# Antibody recognition of a bacterial GIY-YIG domain-containing protein

The target is a bacterial GIY-YIG domain-containing protein: MNYVYILMCSDNKTYIGCTDDLKERIDRHNKGSVPATKDRLPVKLISYFAFLNKYTAFNFEKYLKSGSGRAFLKKHDIII

The starting antibody Fv, numbered sequentially along its heavy (H:) and light (L:) chains, is: VH: QITLKESGPTLVKPTQTLTLTCTFSGFSLSTAGMAVSWIRQPPGKALEWLASIYSKDNKQYNPSLKSRLTVTKDTSKNQVVLTMTNMDPVDTATYYCARVEAGILDYWGQGTLVTVSS VL: DIQMTQSPSSLSTSVGDRVTITCRASQDILDFLAWYQQKPGKAPKLLIYDASKLQSGVASRFSGSGSGTDFTFTISSLQPEDVATYFCQQYFGLYYTFGQGTKLEIK

The structures and effects described here come from a structural model and, though plausible, remain untested predictions.

## The heavy-chain loops

The first candidate, H:Tyr54Met in CDR-H2, is predicted to bind far more weakly than the starting design. The tyrosine rests against target Leu41 and Pro42, whereas the methionine variant cannot be placed reliably. A flat, rigid ring probably covers this nonpolar stretch of loop better than a flexible chain does. The starting design remains the running best.

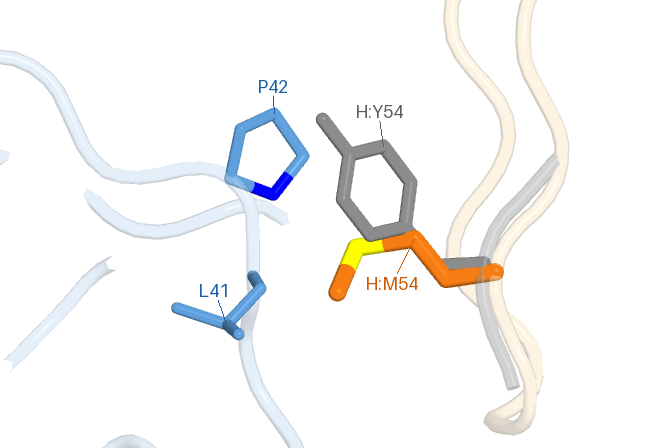
H:Tyr54Met is laid onto the earlier pose, with the old side chain in gray, the new one in orange, and target Leu41 and Pro42 in blue. Dashes in these pictures mark polar contacts in a single prediction; the text counts only contacts that most of the models share.

H:Ala102Tyr, in CDR-H3, is predicted to destabilize the complex severely. The alanine's methyl group lies against Lys31 in a target helix, and with tyrosine no dependable binding geometry emerges. There may be too little room for a ring so close to the helix.

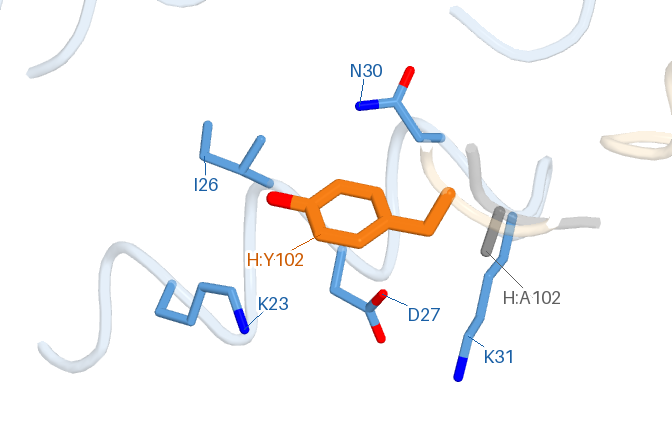
H:Ala102Tyr is shown with target Lys23, Ile26, Asp27, Asn30 and Lys31.

With H:Asn58Trp in CDR-H2, predicted binding is much weaker. The asparagine touches target Ser10 and Leu41, and forms hydrogen bonds to Ser10 and to the backbone of Asp39 and Leu41. The tryptophan's placement is uncertain, but a bulky indole is unlikely to reproduce the bonding pattern of a compact amide.

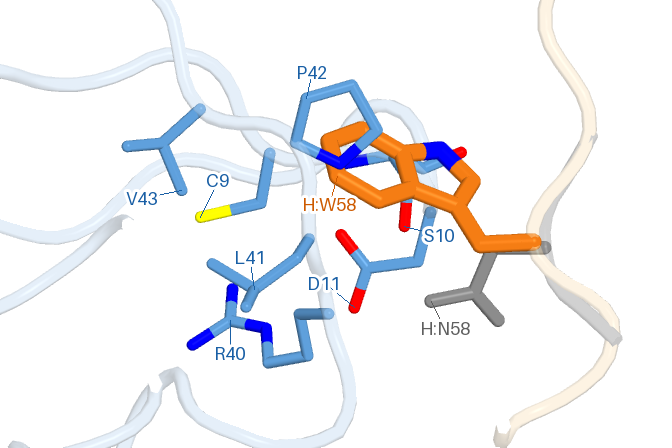
H:Asn58Trp is laid onto the earlier pose near target Ser10, Arg40, Leu41 and Pro42.

For H:Ala32Glu in CDR-H1, the predicted effect is strongly negative. The alanine only grazes target Lys31, Gly32 and Lys38. Glutamate could in principle pair with either lysine, yet the model finds no convincing arrangement. Its length may be hard to accommodate at this edge of the site.

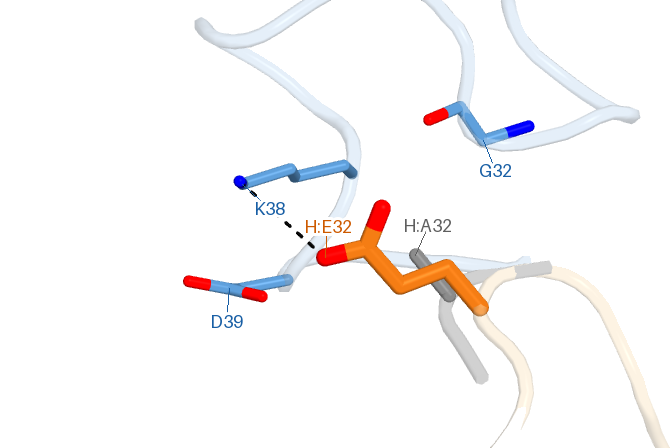
H:Ala32Glu appears beside target Gly32, Lys38 and Asp39.

## Aromatic side chains in CDR-L1, CDR-H2 and CDR-L3

The CDR-L1 change L:Phe32Trp is predicted to weaken binding. Phenylalanine lies on the target helix at Lys23 and Ile26, where the hydrocarbon stem of the lysine and the branched isoleucine offer a nonpolar surface. The tryptophan variant has no trustworthy pose, perhaps because its double ring is too large for this spot.

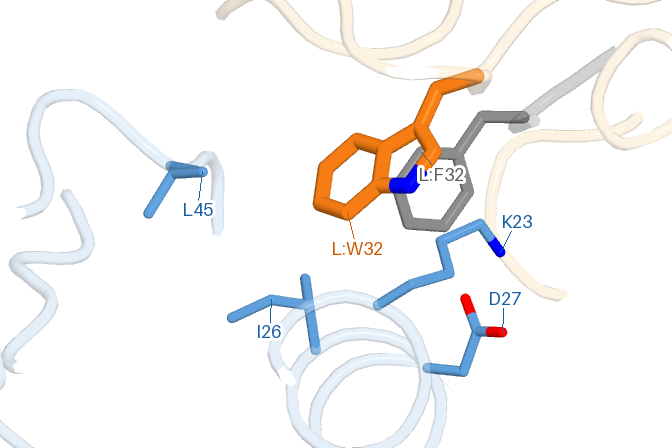
L:Phe32Trp is shown with target Lys23, Ile26, Asp27 and Leu45.

L:Phe32Tyr leaves predicted binding essentially unchanged. Tyrosine keeps the contact with target Lys23 but gives up Ile26. Across the interface, H:Lys56 loses its salt bridge to target Asp39, and H:Asn58 loses its hydrogen bond and packing with target Ser10. A ring of similar size seems tolerable, although the contacts do not explain why these losses cost so little. The running best keeps phenylalanine.

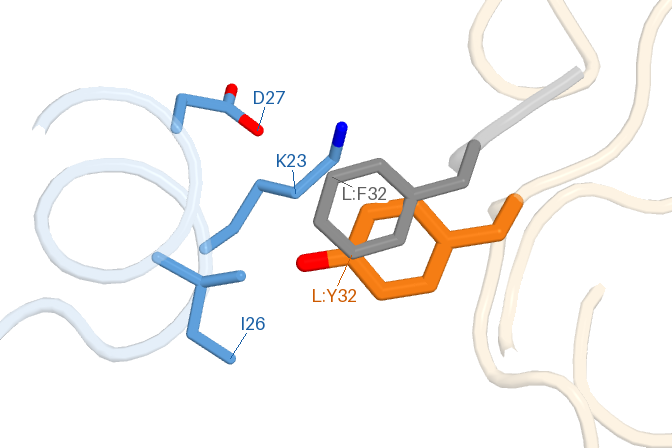
L:Phe32Tyr appears next to target Lys23, Ile26 and Asp27.

With H:Tyr54Ile, back in CDR-H2, the modelled interface deteriorates sharply. No reliable arrangement replaces the tyrosine's packing against target Leu41 and Pro42. Since branched isoleucine fares as poorly as flexible methionine, hydrophobicity alone appears insufficient. The tyrosine's shape, its reach or possibly its hydroxyl seems to matter.

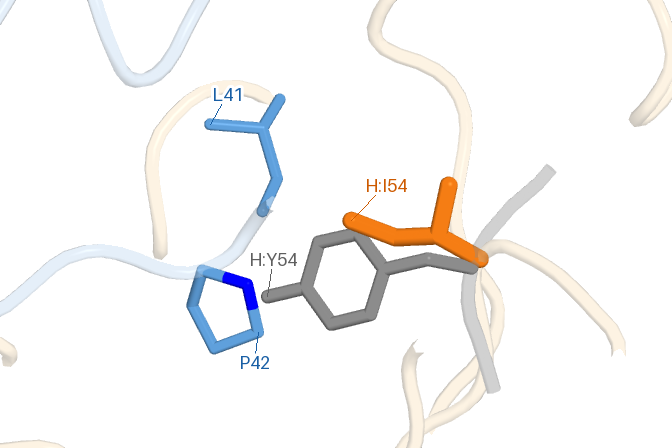
H:Tyr54Ile is laid onto the earlier pose beside target Leu41 and Pro42.

L:Phe92Trp, in CDR-L3, is predicted to destabilize the complex. The phenyl ring makes a hydrophobic contact with Leu45 on a target strand, while the tryptophan variant cannot be positioned with confidence. As at L:Phe32, the larger ring may outgrow the available space.

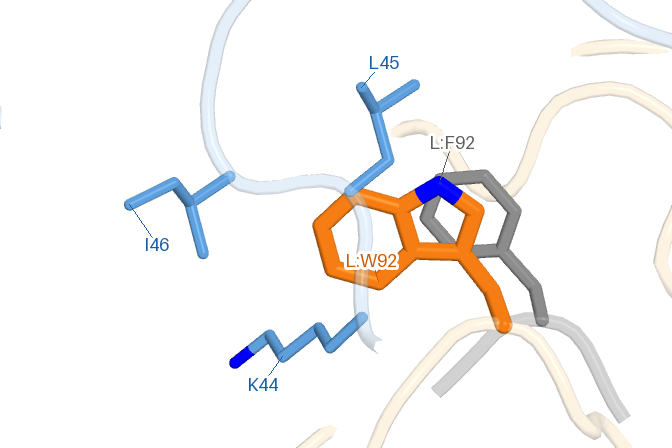
L:Phe92Trp is shown with target Lys44, Leu45 and Ile46.

## The CDR-H1 edge and the strands facing CDR-L3

The candidate H:Ala32Met is predicted to bind much more weakly. Alanine's glancing approach to target Lys31, Gly32 and Lys38 gives way to an undetermined pose. Methionine is uncharged but about as long as glutamate, so their similar outcomes point to size more than charge.

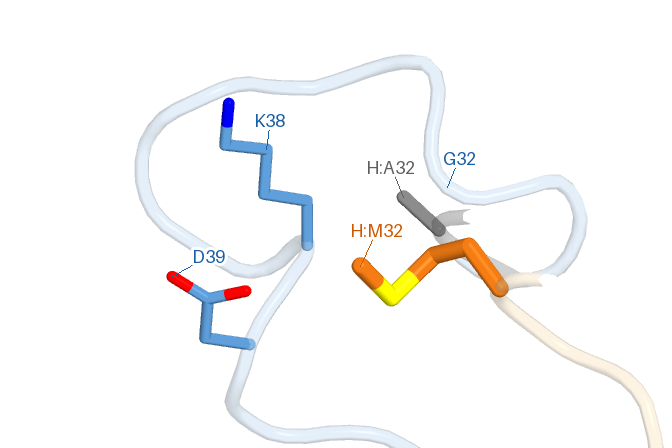
H:Ala32Met appears near target Gly32, Lys38 and Asp39.

L:Leu94Phe, in CDR-L3, is predicted to stabilize the complex. Leucine sits against target Pro42, Val43 and Lys44. Phenylalanine preserves these contacts and also reaches Met8 on a target strand, although H:Asn58 no longer packs against target Ser10. The broader ring probably covers more nonpolar surface, and methionine is a good partner for an aromatic face. This candidate becomes the running best.

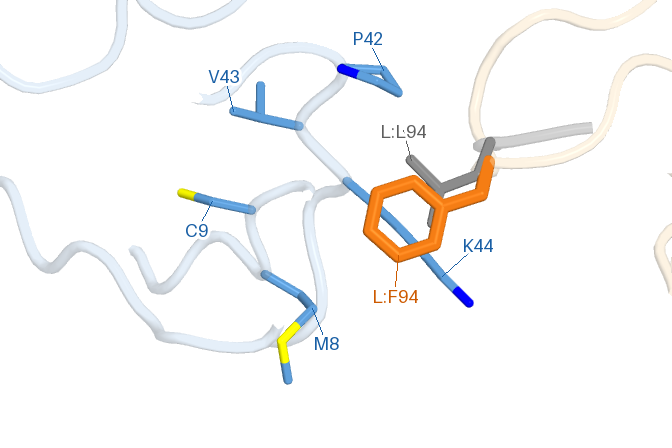
L:Leu94Phe is shown among target Met8, Cys9, Pro42, Val43 and Lys44.

On this background, the predicted effect of L:Phe92Leu is neutral. Where the ring rested on target Leu45, leucine merely brushes Val43, Lys44 and Leu45, and H:Asn58 regains its packing with target Ser10. A smaller hydrophobic side chain seems adequate here, but it offers no advantage and is not kept.

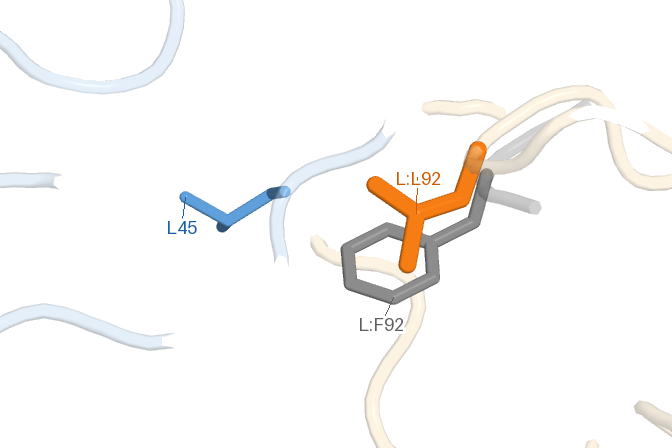
L:Phe92Leu appears beside target Leu45.

H:Ala32Asp is predicted to bind about as tightly as the running best. Unlike the marginally engaged alanine, aspartate forms a salt bridge with target Lys38. It also comes close to the like charge of target Asp39, and H:Asn58 loses its hydrogen bond to target Ser10, so gains and losses may cancel. Its tolerance fits a preference for short side chains, though glutamate and methionine were tried without L:Leu94Phe. Alanine stays.

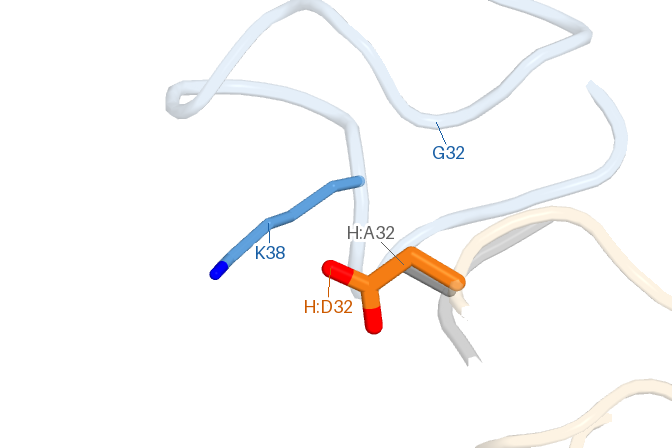
H:Ala32Asp is shown with target Gly32 and Lys38.

## CDR-H3 and CDR-L3 around target Pro42

With H:Gly103Arg in CDR-H3, predicted binding is stronger. Glycine has no consistent contact with the target, whereas arginine lies against Asn30 in the helix and Pro42 in the loop. No salt bridge appears, so the benefit probably comes from the long side chain filling unused space. The modelled interface improves even though H:Asn58 loses its hydrogen bond to target Ser10, and the change joins L:Leu94Phe in the running best.

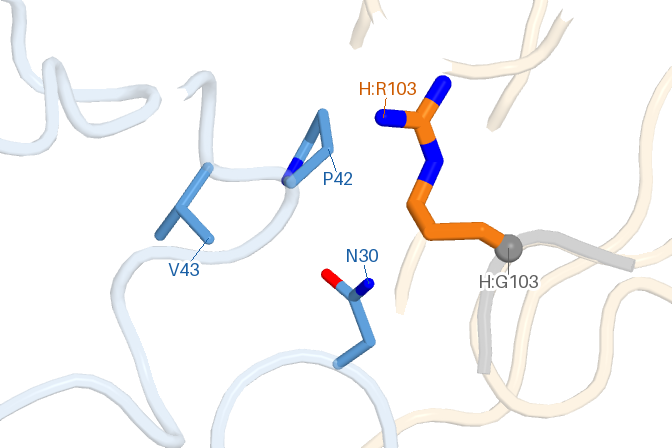
H:Gly103Arg is shown with target Asn30, Pro42 and Val43.

L:Phe94Tyr is predicted to destabilize the complex greatly. In the running best, the phenyl ring contacts target Met8, Cys9, Pro42, Val43 and Lys44. Tyrosine forms hydrogen bonds to the backbone of Met8 and Cys9, but retains packing only with Met8 and Lys44. Satisfying the hydroxyl may pull the ring out of its seat, at a cost the new bonds do not repay. Phenylalanine is retained.

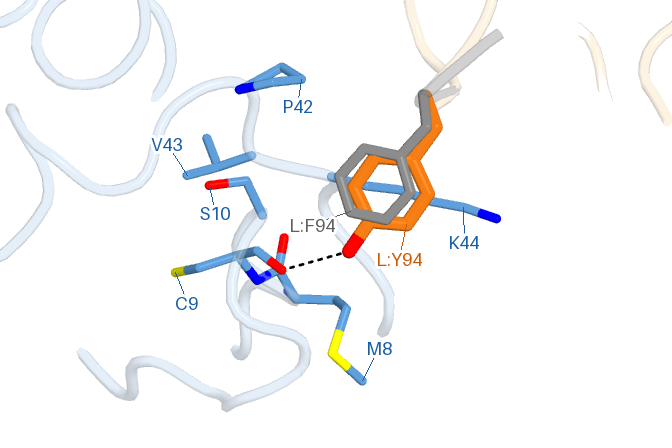
L:Phe94Tyr appears among target Met8, Cys9, Ser10, Pro42, Val43 and Lys44.

For L:Phe92Arg, the predicted effect is large and negative. The ring's contact with target Leu45 has no clear replacement, since the variant's pose is unresolved. A charged group is probably a poor match for this nonpolar neighbour. Together with the leucine and tryptophan results, this suggests a need for a hydrophobic side chain of moderate size.

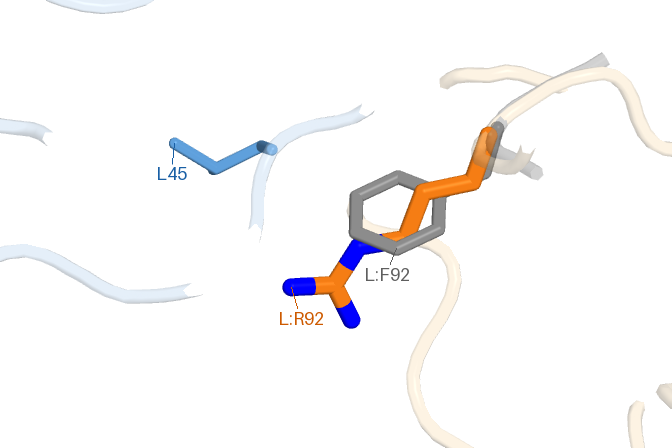
L:Phe92Arg is laid onto the earlier pose next to target Leu45.

## The interface as a whole

The best design overall is H:Gly103Arg + L:Leu94Phe. It is predicted to bind far more tightly than the starting design, and its interface is modelled with moderate confidence.

Its sequence is: VH: QITLKESGPTLVKPTQTLTLTCTFSGFSLSTAGMAVSWIRQPPGKALEWLASIYSKDNKQYNPSLKSRLTVTKDTSKNQVVLTMTNMDPVDTATYYCARVEARILDYWGQGTLVTVSS VL: DIQMTQSPSSLSTSVGDRVTITCRASQDILDFLAWYQQKPGKAPKLLIYDASKLQSGVASRFSGSGSGTDFTFTISSLQPEDVATYFCQQYFGFYYTFGQGTKLEIK

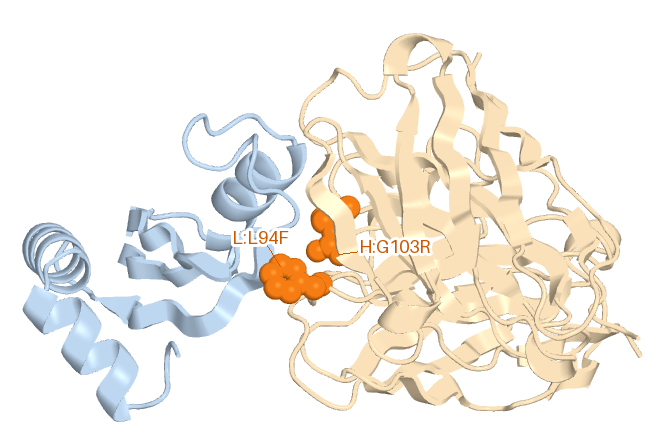
The final complex shows the target in pale blue and the binder in pale orange, with the side chains of H:Gly103Arg + L:Leu94Phe as orange spheres.

The predictions favor broad packing around target Pro42 and the neighbouring strands. This calls for a plain aromatic ring at L:Phe94, a long side chain at H:Arg103 that also reaches target Asn30, the ring of H:Tyr54 over target Leu41 and Pro42, and phenylalanine or leucine at L:92 beside target Leu45. They also favor the compact amide of H:Asn58, which keeps its hydrogen bond to the target's Leu41 backbone while its bond to Ser10 appears dispensable.

Along the target helix, the model prefers a single aromatic ring at L:32, and alanine over tyrosine at H:102. L:Asp31 and L:Asp50 form salt bridges with target Lys23 in both the starting and final designs, though no candidate tests their contribution.

The changes to avoid, on these predictions, are tryptophan at H:58, L:32 or L:92, aliphatic replacements at H:54, long side chains at H:32, arginine at L:92, and a ring hydroxyl at L:94 that trades packing for hydrogen bonds.